# Changing a minibinder against YoeB

The target was the bacterial endoribonuclease YoeB.

Target sequence: MEVHWSKRAVIERDYWKSHDPKIYDKLYKLLRAIKENPYQGLGKPEPLKYDLSGYWSRRLTQQDRLVYRIKSSAIEVLSCKYHY

Starting binder: SAELRKELADLKLDIALLKHTIRMLKKKLAKSTSKKTKKKIRKRIRRAKIELAQTEQEYARVKAELAAQ

Folding the sequences together gives this model.
């Protein structure tokens, strides 16, 4: 299963790689968990609502979330640095 | 132009994410009992609202540019 990153998500991923390698590692652990089961598992996956219907959220840090959807057997990452 | 339409779609998702973030911060604020924590959350909401307004302006600008083509 491929991973496709939005413009926002690329910037956020690269931020984590540079500034917090532990969170960067967890980001990839979450992506692996999504590949195993898109809607259950690590990070307390939750469906989002309203104009983000179809997207899901998993906890990356206390404040930050991985926001993604599954489209045509790919993980589309909308964001991986935000913000509760 | 395909480039402008993609930009609009990206901005629309950014707007949706900011609105979701503000909704979640408002819920967290309502549950907070600490003055210090409430002050921090209010500051984050204010900053997110500023970013939302800026993103909505950019969306309108790109939409107008697309319509002019």
């Amino acid at each position: 299963m491929e991973v496709h990153w939005s413009k926002r998500a690329v910037i956020e991923r690269d931020y984590w790689k540079s500034h917090d390698p532990k969170i960067y590692d967890k980001l990839y652990k979450l992506l692996r968990a999504i590949k195993e089961n898109p809607y259950q598992g690590l990070g307390k996956p939750e469906p989002l609502k309203y104009d983000l219907s179809g997207y899901w959220s998993r906890r990356l840090t206390q404040q930050d979330r991985l926001v993604y959807r599954i489209k045509s057997s790919a993980i589309e990452v909308l964001s991986c640095k935000y913000h509760y | 132009s395909a480039e402008l339409r993609k930009e609009l779609a990206d901005l629309k998702l950014d707007i949706a994410l900011l609105k979701h973030t503000i909704r979640m911060l408002k819920k967290k604020l309502a549950k907070s009992t600490s003055k210090k924590t409430k002050k921090k959350i209010r500051k984050r909401i204010r900053r997110a609202k500023i970013e939302l307004a800026q993103t909505e302006q950019e969306y309108a600008r790109v939409k107008a540019e697309l319509a002019a083509q």

Every structure and outcome described here was computed, and none was measured.

## Design 1: K28Y

The starting binder was the first reference, the design to beat. On its first helix, K28 only grazed YoeB Y84. With tyrosine there, computed binding went down.

The ring lay against target Q63 and hydrogen-bonded to target R65 and the Q62 backbone, but binder M24 lost YoeB Y84. Reaching new partners may have disturbed more useful packing.

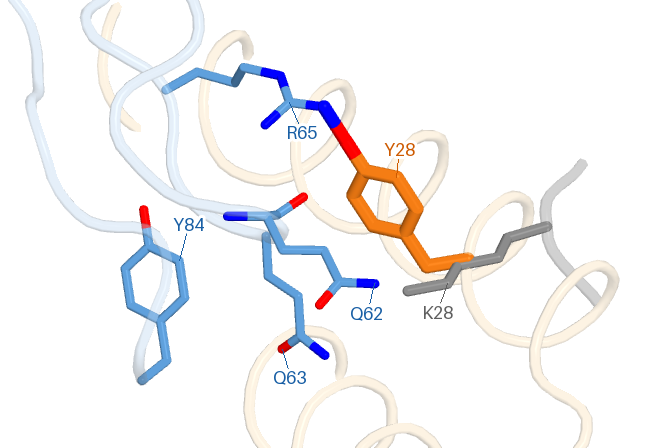
K28Y near YoeB Q62, Q63, R65 and Y84, with the old side chain gray, the new one orange and target residues blue. Only one of the repeated predictions is pictured each time, with dashes for its possible hydrogen bonds; the discussion ignores those that don't recur across predictions.

## Design 2: H20W

Tryptophan replaced H20, a first-helix residue resting on YoeB L52. Computed binding held about level, and histidine stayed.

The larger ring spread across target L48, L52, S57, R65, V67 and Y82, while YoeB Y84 traded binder M24 for A48. The contacts do not explain why so much extra coverage brought no gain.

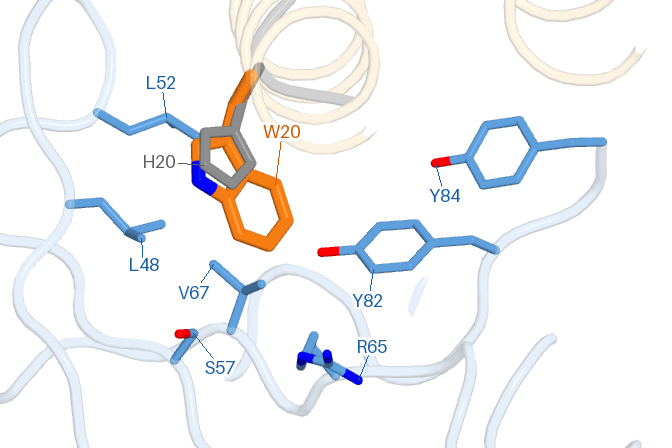
H20W among YoeB L48, L52, S57, R65, V67 and Y82.

## Design 3: T21I, A30K and R44K

On the first helix, T21 had touched YoeB Y82 and H83, and A30 had no lasting partner. On the second, R44 had hydrogen-bonded to the target's Y84 backbone. Computed binding went up, making this the reference.

I21 packed against YoeB Y82 and Y84, K44 kept the backbone bond and added packing, and K30 remained free. Binder L18 and A48 also met YoeB Y84, while M24 moved to target Y82. Enclosing that terminal Y84 may have helped, though no single change could be credited.

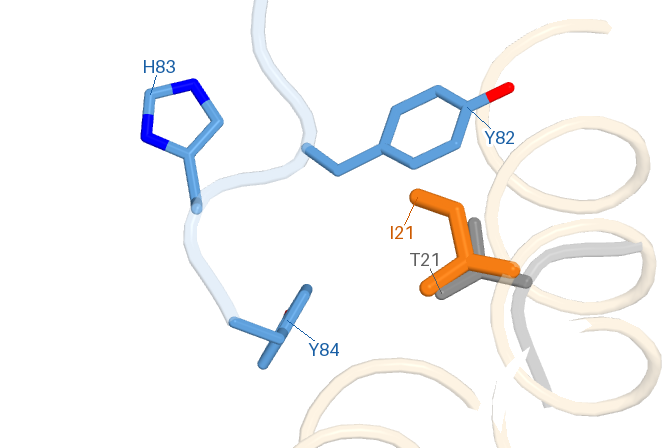
T21I beside YoeB Y82, H83 and Y84.

## Design 4: L13F, A16V and L18E

All three sites lay on the first helix, where L13 had contacted YoeB Y55 and L78, A16 target D51 and L52, and L18 target Y84. Together the changes sent computed binding sharply down.

F13 kept only YoeB L78, V16 retained alanine's partners, and E18 formed a salt bridge with target R8. Binder positions 18, 21 and 48 all left YoeB Y84, so undoing that nonpolar cluster was one plausible cost.

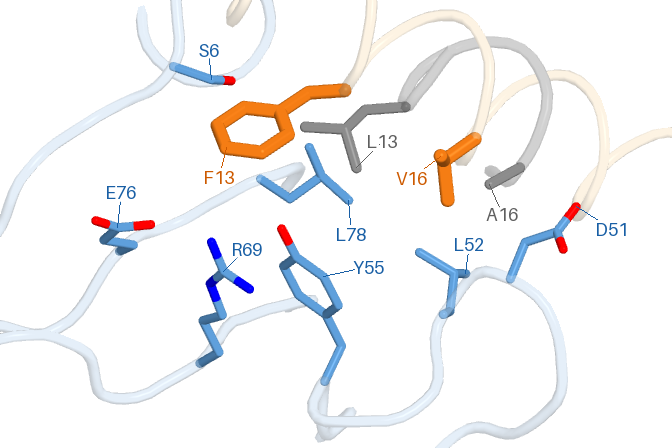
L13F and A16V near YoeB D51, L52, Y55 and L78.

## Design 5: L13F

This time only L13, the leucine against YoeB Y55 and L78, was changed. Computed binding went down, though less than in design 4.

Phenylalanine kept both partners and added target L52, while binder L17 shifted from YoeB S79 to Y82. The ring was perhaps too bulky to let the helix sit as before.

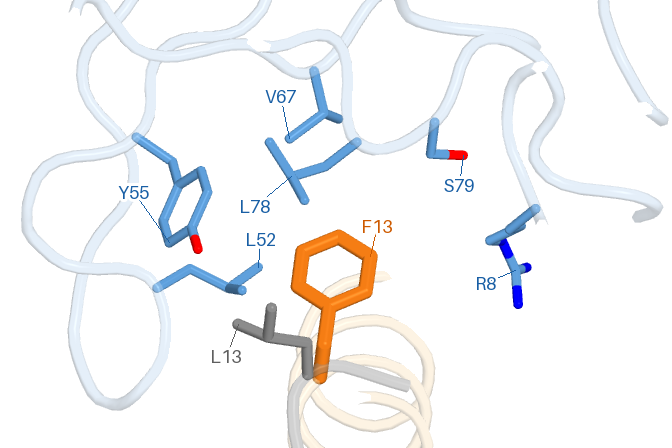
L13F with YoeB L52, Y55, L78 and S79.

## Design 6: D14F, H20F and A48I

In the reference, first-helix D14 formed a salt bridge with YoeB R8, and H20 touched target L52 and hydrogen-bonded to Y82. Second-helix A48 lay against YoeB Y84. Replacing all three lowered computed binding.

The binder shifted: F14 merely rested on target R8, F20 met target L48, Y50 and L52, and I48 had no stable partner. The added hydrophobic surface probably failed to repay the lost polar bonds.

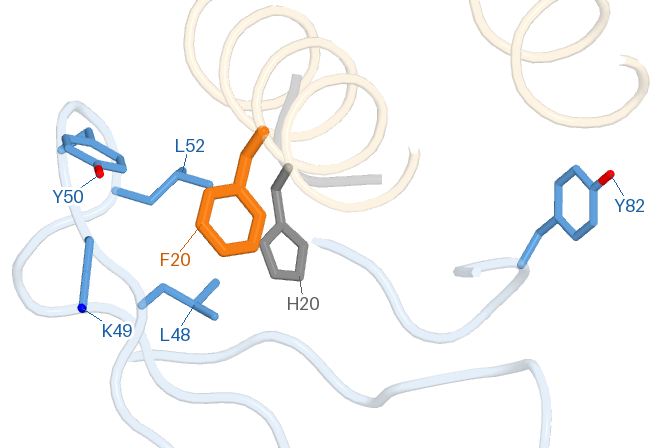
H20F near YoeB L48, Y50, L52 and Y82.

## Design 7: D14Y and K44Y

Tyrosines replaced D14, the charge partner of YoeB R8, and K44, which held target Y84 through packing and a backbone hydrogen bond. The result was a fall in computed binding.

Each ring touched the old partner without the polar bond, and binder L17 lost YoeB R8 and S79. An arginine plausibly favors a carboxylate over a neutral ring, but either change could have been responsible.

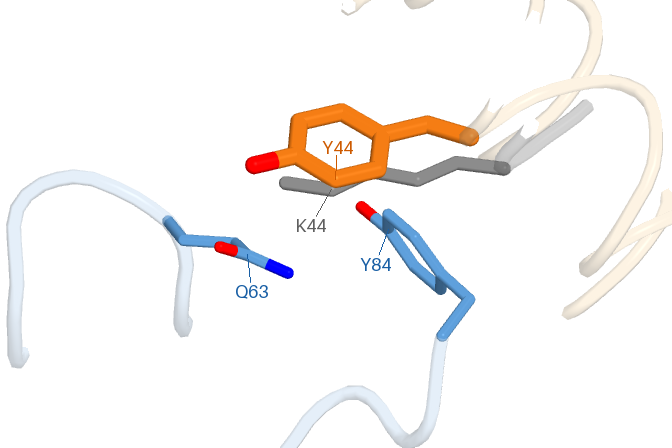
K44Y beside YoeB Q63 and Y84.

## Design 8: E51L

On the second helix, E51 had hydrogen-bonded to YoeB Y84. Leucine left computed binding essentially unchanged and was not kept.

It packed against target H83 instead. Binder L25 gained contact with YoeB Y84 as L18 and A48 lost it, suggesting a roughly even exchange.

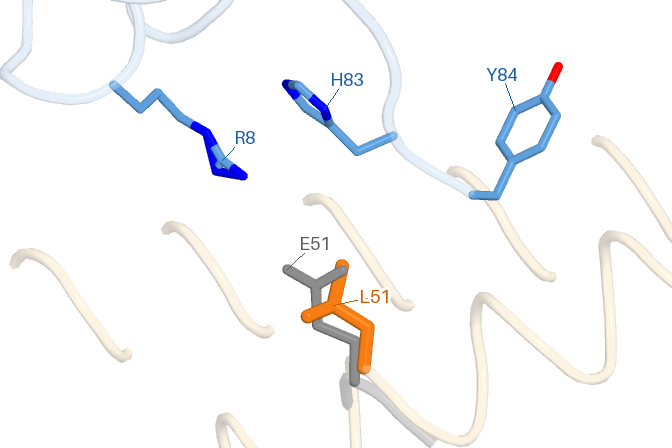
E51L with YoeB R8, H83 and Y84.

## Design 9: L13G and E56K

Glycine removed the L13 side chain from YoeB Y55 and L78, and lysine replaced second-helix E56, which had no regular target contact. Computed binding rose, and both changes entered the reference.

G13 scarcely reached YoeB L78, and K56 found no partner. However, binder D10 now met target S6 and binder K19 met target D51, although H20 and M24 lost interactions with YoeB Y82. Glycine usually costs helix stability, but here it may have let the helix settle closer. A longer-range charge effect from K56 could not be excluded.

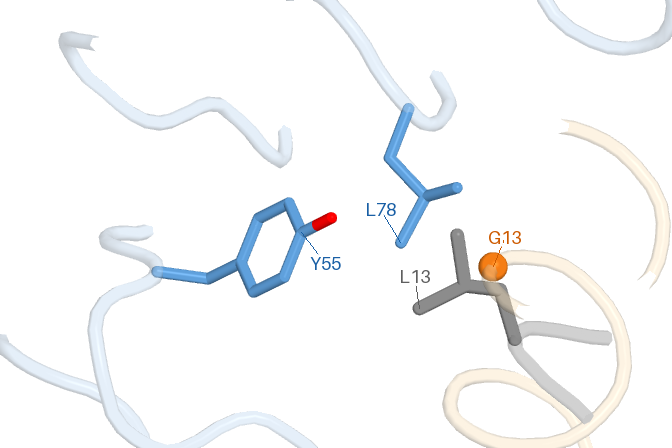
L13G opposite YoeB Y55 and L78.

## Design 10: I21T

Binder I21, by now packed against YoeB Y84, reverted to threonine. This single change took computed binding up and was carried forward.

T21 hydrogen-bonded to target Y82, including through its own backbone. Binder L17 gained YoeB L52 and Y82, and binder K6 bonded to the target's W5 backbone, while A16 and L18 lost packing. The starting T21 had lacked these bonds, so threonine's value probably depended on how the surrounding helix sat.

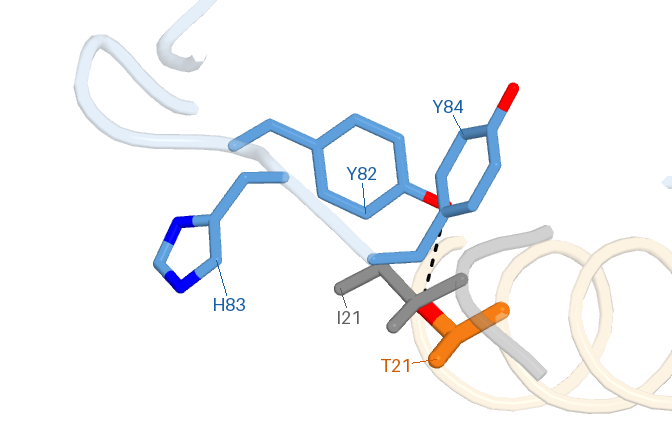
I21T next to YoeB Y82, H83 and Y84.

## Design 11: G13R and K19R

Arginines replaced first-helix G13, which skimmed YoeB L78, and K19, which leaned on target D51. Computed binding dropped steeply.

R19 made a salt bridge with YoeB D51, but R13, while touching target L78, sat close to the positively charged target R69. The binder moved, and its K6 and D10 lost their hold on YoeB W5, S6 and K7. Crowding and charge repulsion at position 13 were the likely causes.

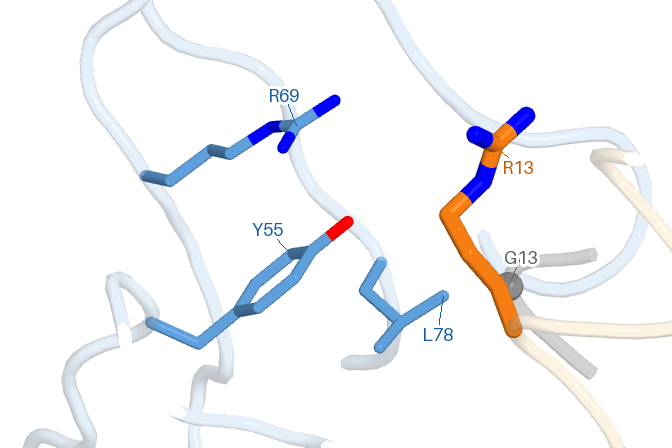
G13R near YoeB Y55, R69 and L78.

## Design 12: K19R

Here K19, the neighbor of YoeB D51, became arginine on its own. Computed binding hardly moved, so the reference kept lysine.

R19 preserved the packing and added a salt bridge to target D51, perhaps worth little in competition with water. This pointed to G13R as the main liability in design 11.

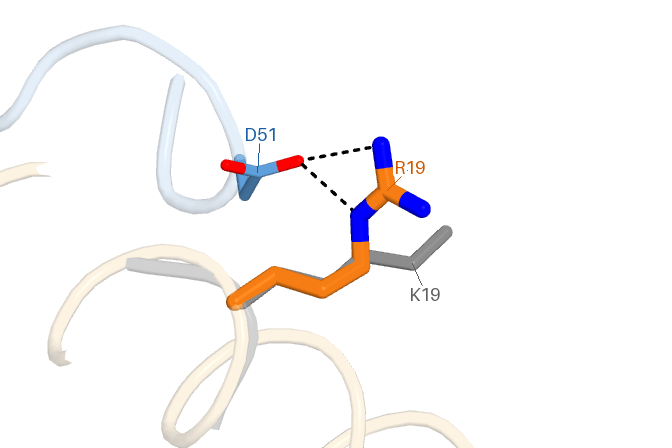
K19R beside YoeB D51.

## Design 13: K6T and H20F

Early in the first helix, K6 had bonded to the YoeB W5 backbone. H20 had packed against target L52 and Y82 and was again hydrogen-bonded to the latter. With both replaced, computed binding declined.

T6 made no lasting contact, and F20 lay against YoeB L48, K49 and L52. Binder L17 also lost target L52 and Y82. Threonine was probably too short for lysine's bond, and phenylalanine lacks histidine's polar atoms, but their separate costs were unknown.

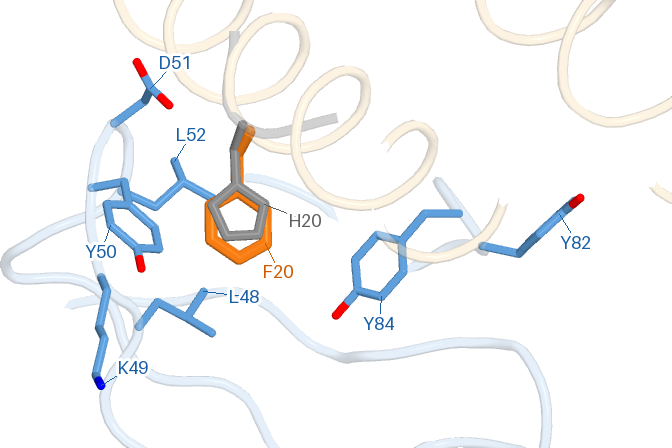
H20F among YoeB L48, K49, L52 and Y82.

## Design 14: D14Q, A16H and L17Y

D14 had paired with YoeB R8, A16 had brushed target D51 and L52, and mid-helix L17 had nestled among target R8, L52, L78, S79 and Y82. Computed binding went down by a wide margin.

Q14 replaced the salt bridge with a hydrogen bond, and H16 remained peripheral. Y17 bonded to YoeB S79 but lost L52 and Y82, while binder H20 and T21 each lost a bond to that same Y82. Tyrosine may have overfilled the leucine's site, compounding the loss of charge pairing.

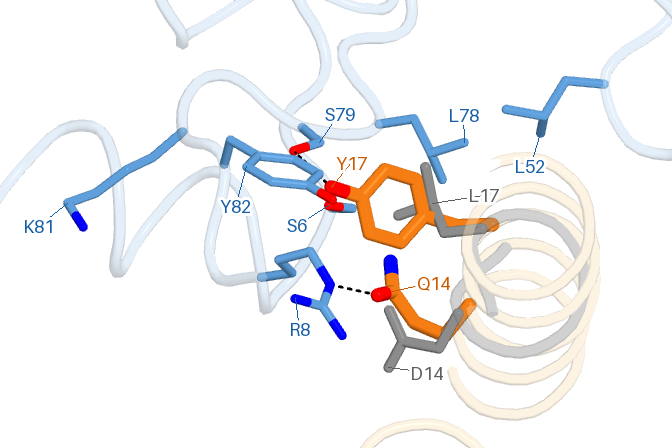
L17Y and D14Q with YoeB R8, L52, L78, S79 and Y82.

## Design 15: E58K

This change reversed the charge of E58, a second-helix residue without a consistent target partner. Computed binding stayed about the same, and the reference stood. Lysine made no lasting contact either, which probably explained the indifference.

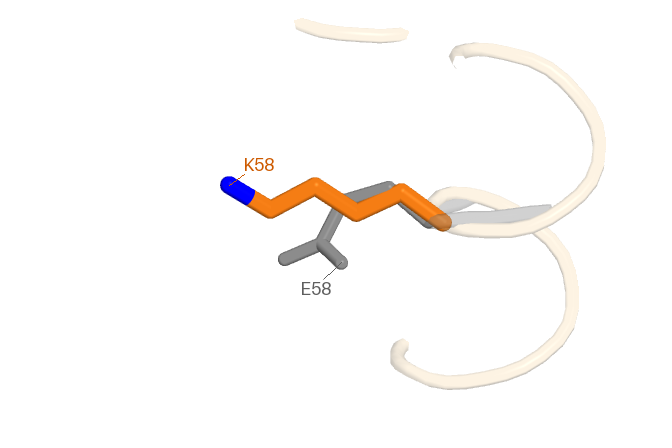
E58K, with no YoeB residue close enough to draw.

## Design 16: R5K

Near the binder's N-terminus, R5 had no persistent contact with YoeB. Swapping in lysine made no real difference to computed binding, and arginine was retained. K5 was equally unengaged and carried the same charge, so the target presumably saw little change.

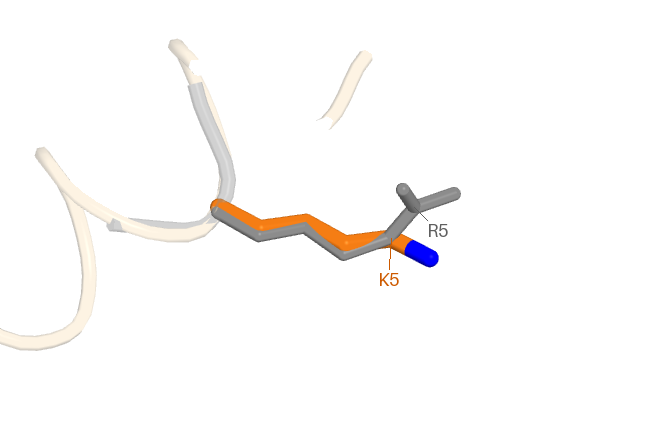
R5K, with no target residue near enough to show.

## Design 17: T21I and K27R

T21 had hydrogen-bonded to YoeB Y82, and K27, farther along the first helix, had both packed against and bonded to target Y50. The pair brought computed binding down.

I21 offered only packing, against YoeB Y82 and Y84, and R27 disengaged. Binder L17 lost target L52, L78 and Y82. This agreed with design 10, although losing YoeB Y50 may also have mattered.

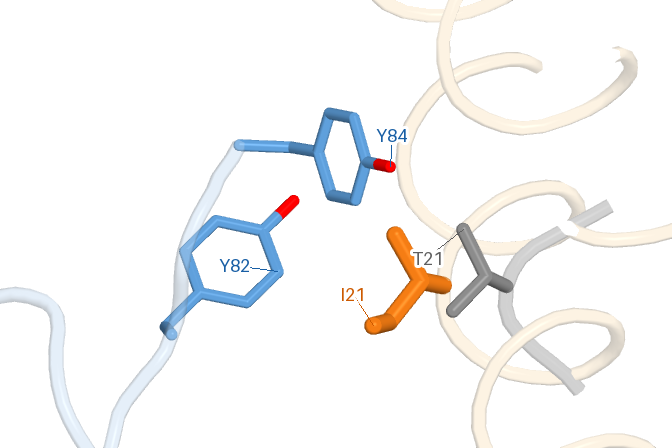
T21I against YoeB Y82 and Y84.

## Design 18: G13L, T21I and M24Q

Along the first helix, G13 had lightly touched YoeB L78, T21 had bonded to target Y82, and M24 had contacted target Y50 and Y84. A large drop in computed binding followed.

L13 regained YoeB Y55 and L78, I21 met target Y82 and Y84, and Q24 held nothing. The binder shifted, breaking its K6 and D10 contacts. Leucine and isoleucine had coexisted in design 3, so restoring them probably undid the later gains, with polar glutamine a possible further cost.

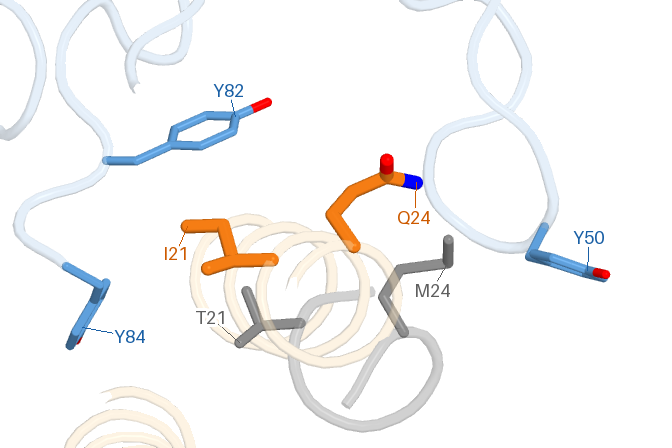
T21I and M24Q near YoeB Y50, Y82 and Y84.

## Design 19: L17A and H20F

Alanine replaced L17, which had filled the space among YoeB R8, L52, L78, S79 and Y82. Phenylalanine replaced H20, the partner of target L52 and Y82. Computed binding fell far below the reference.

A17 reached only YoeB R8 and L78, while F20 lay against target L48, L52, S57, R65 and V67. The binder repositioned, and its K6 and D10 let go. Hollowing out the center while removing histidine's hydrogen bond likely unseated the helix.

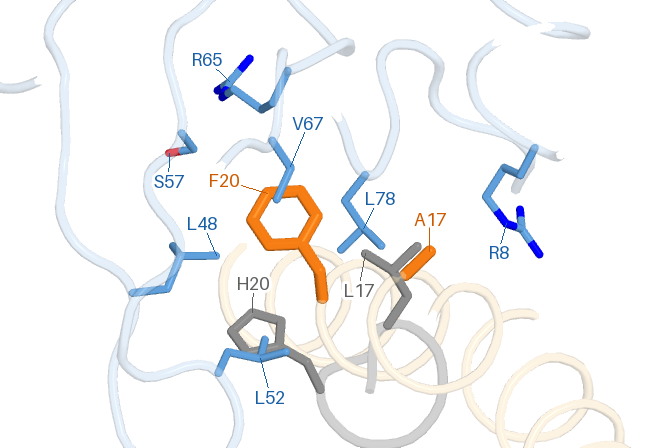
H20F and L17A with YoeB R8, L48, L52, R65, V67 and L78.

## What the predictions favor against YoeB

Design 10 was the best overall, carrying L13G, A30K, R44K and E56K. Its computed binding was far above the starting binder's, and its interface was confidently predicted.

Final binder: SAELRKELADLKGDIALLKHTIRMLKKKLKKSTSKKTKKKIRKKIRRAKIELAQTKQEYARVKAELAAQ

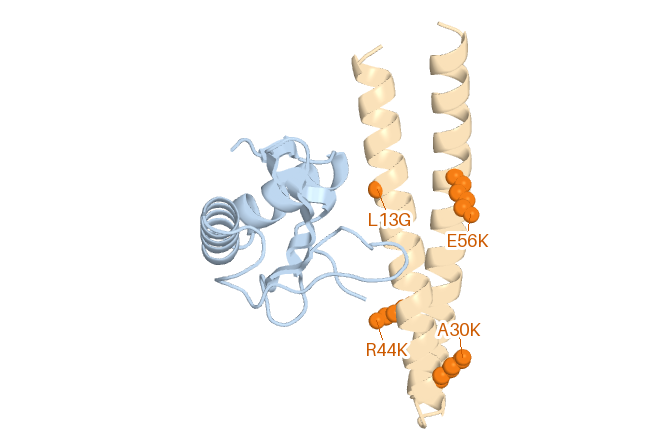
The final complex, with YoeB pale blue, the binder pale orange and side chains that differ from the start as orange spheres.

The predictions favored an interface carried mostly by the first helix. At its center, a medium-sized nonpolar L17 fitted among YoeB R8, L52, L78, S79 and Y82, while binder H20 and T21 offered hydrogen bonds to that tyrosine. Glycine at 13 appeared to leave room for this arrangement, and flexible, hydrophobic M24 covered target Y50 and Y84.

Around the center, acidic D14 and E51 paired with YoeB R8, and basic K19, R23 and K27 lined target D51 and Y50. Binder K6, D10 and K28 bonded to the target backbone at W5, K7 and Y84, respectively. Many of these roles were never tested singly.

The predictions argued against bulk at binder position 13, especially with positive charge, and against tyrosine at 28. On weaker evidence from combined changes, they also disfavored resizing L17, neutralizing D14, making position 24 polar or putting phenylalanine at 20, although tryptophan there was tolerated in the starting binder. Overall, they favored keeping the helix seated and its polar bonds intact over adding larger rings to touch more of YoeB.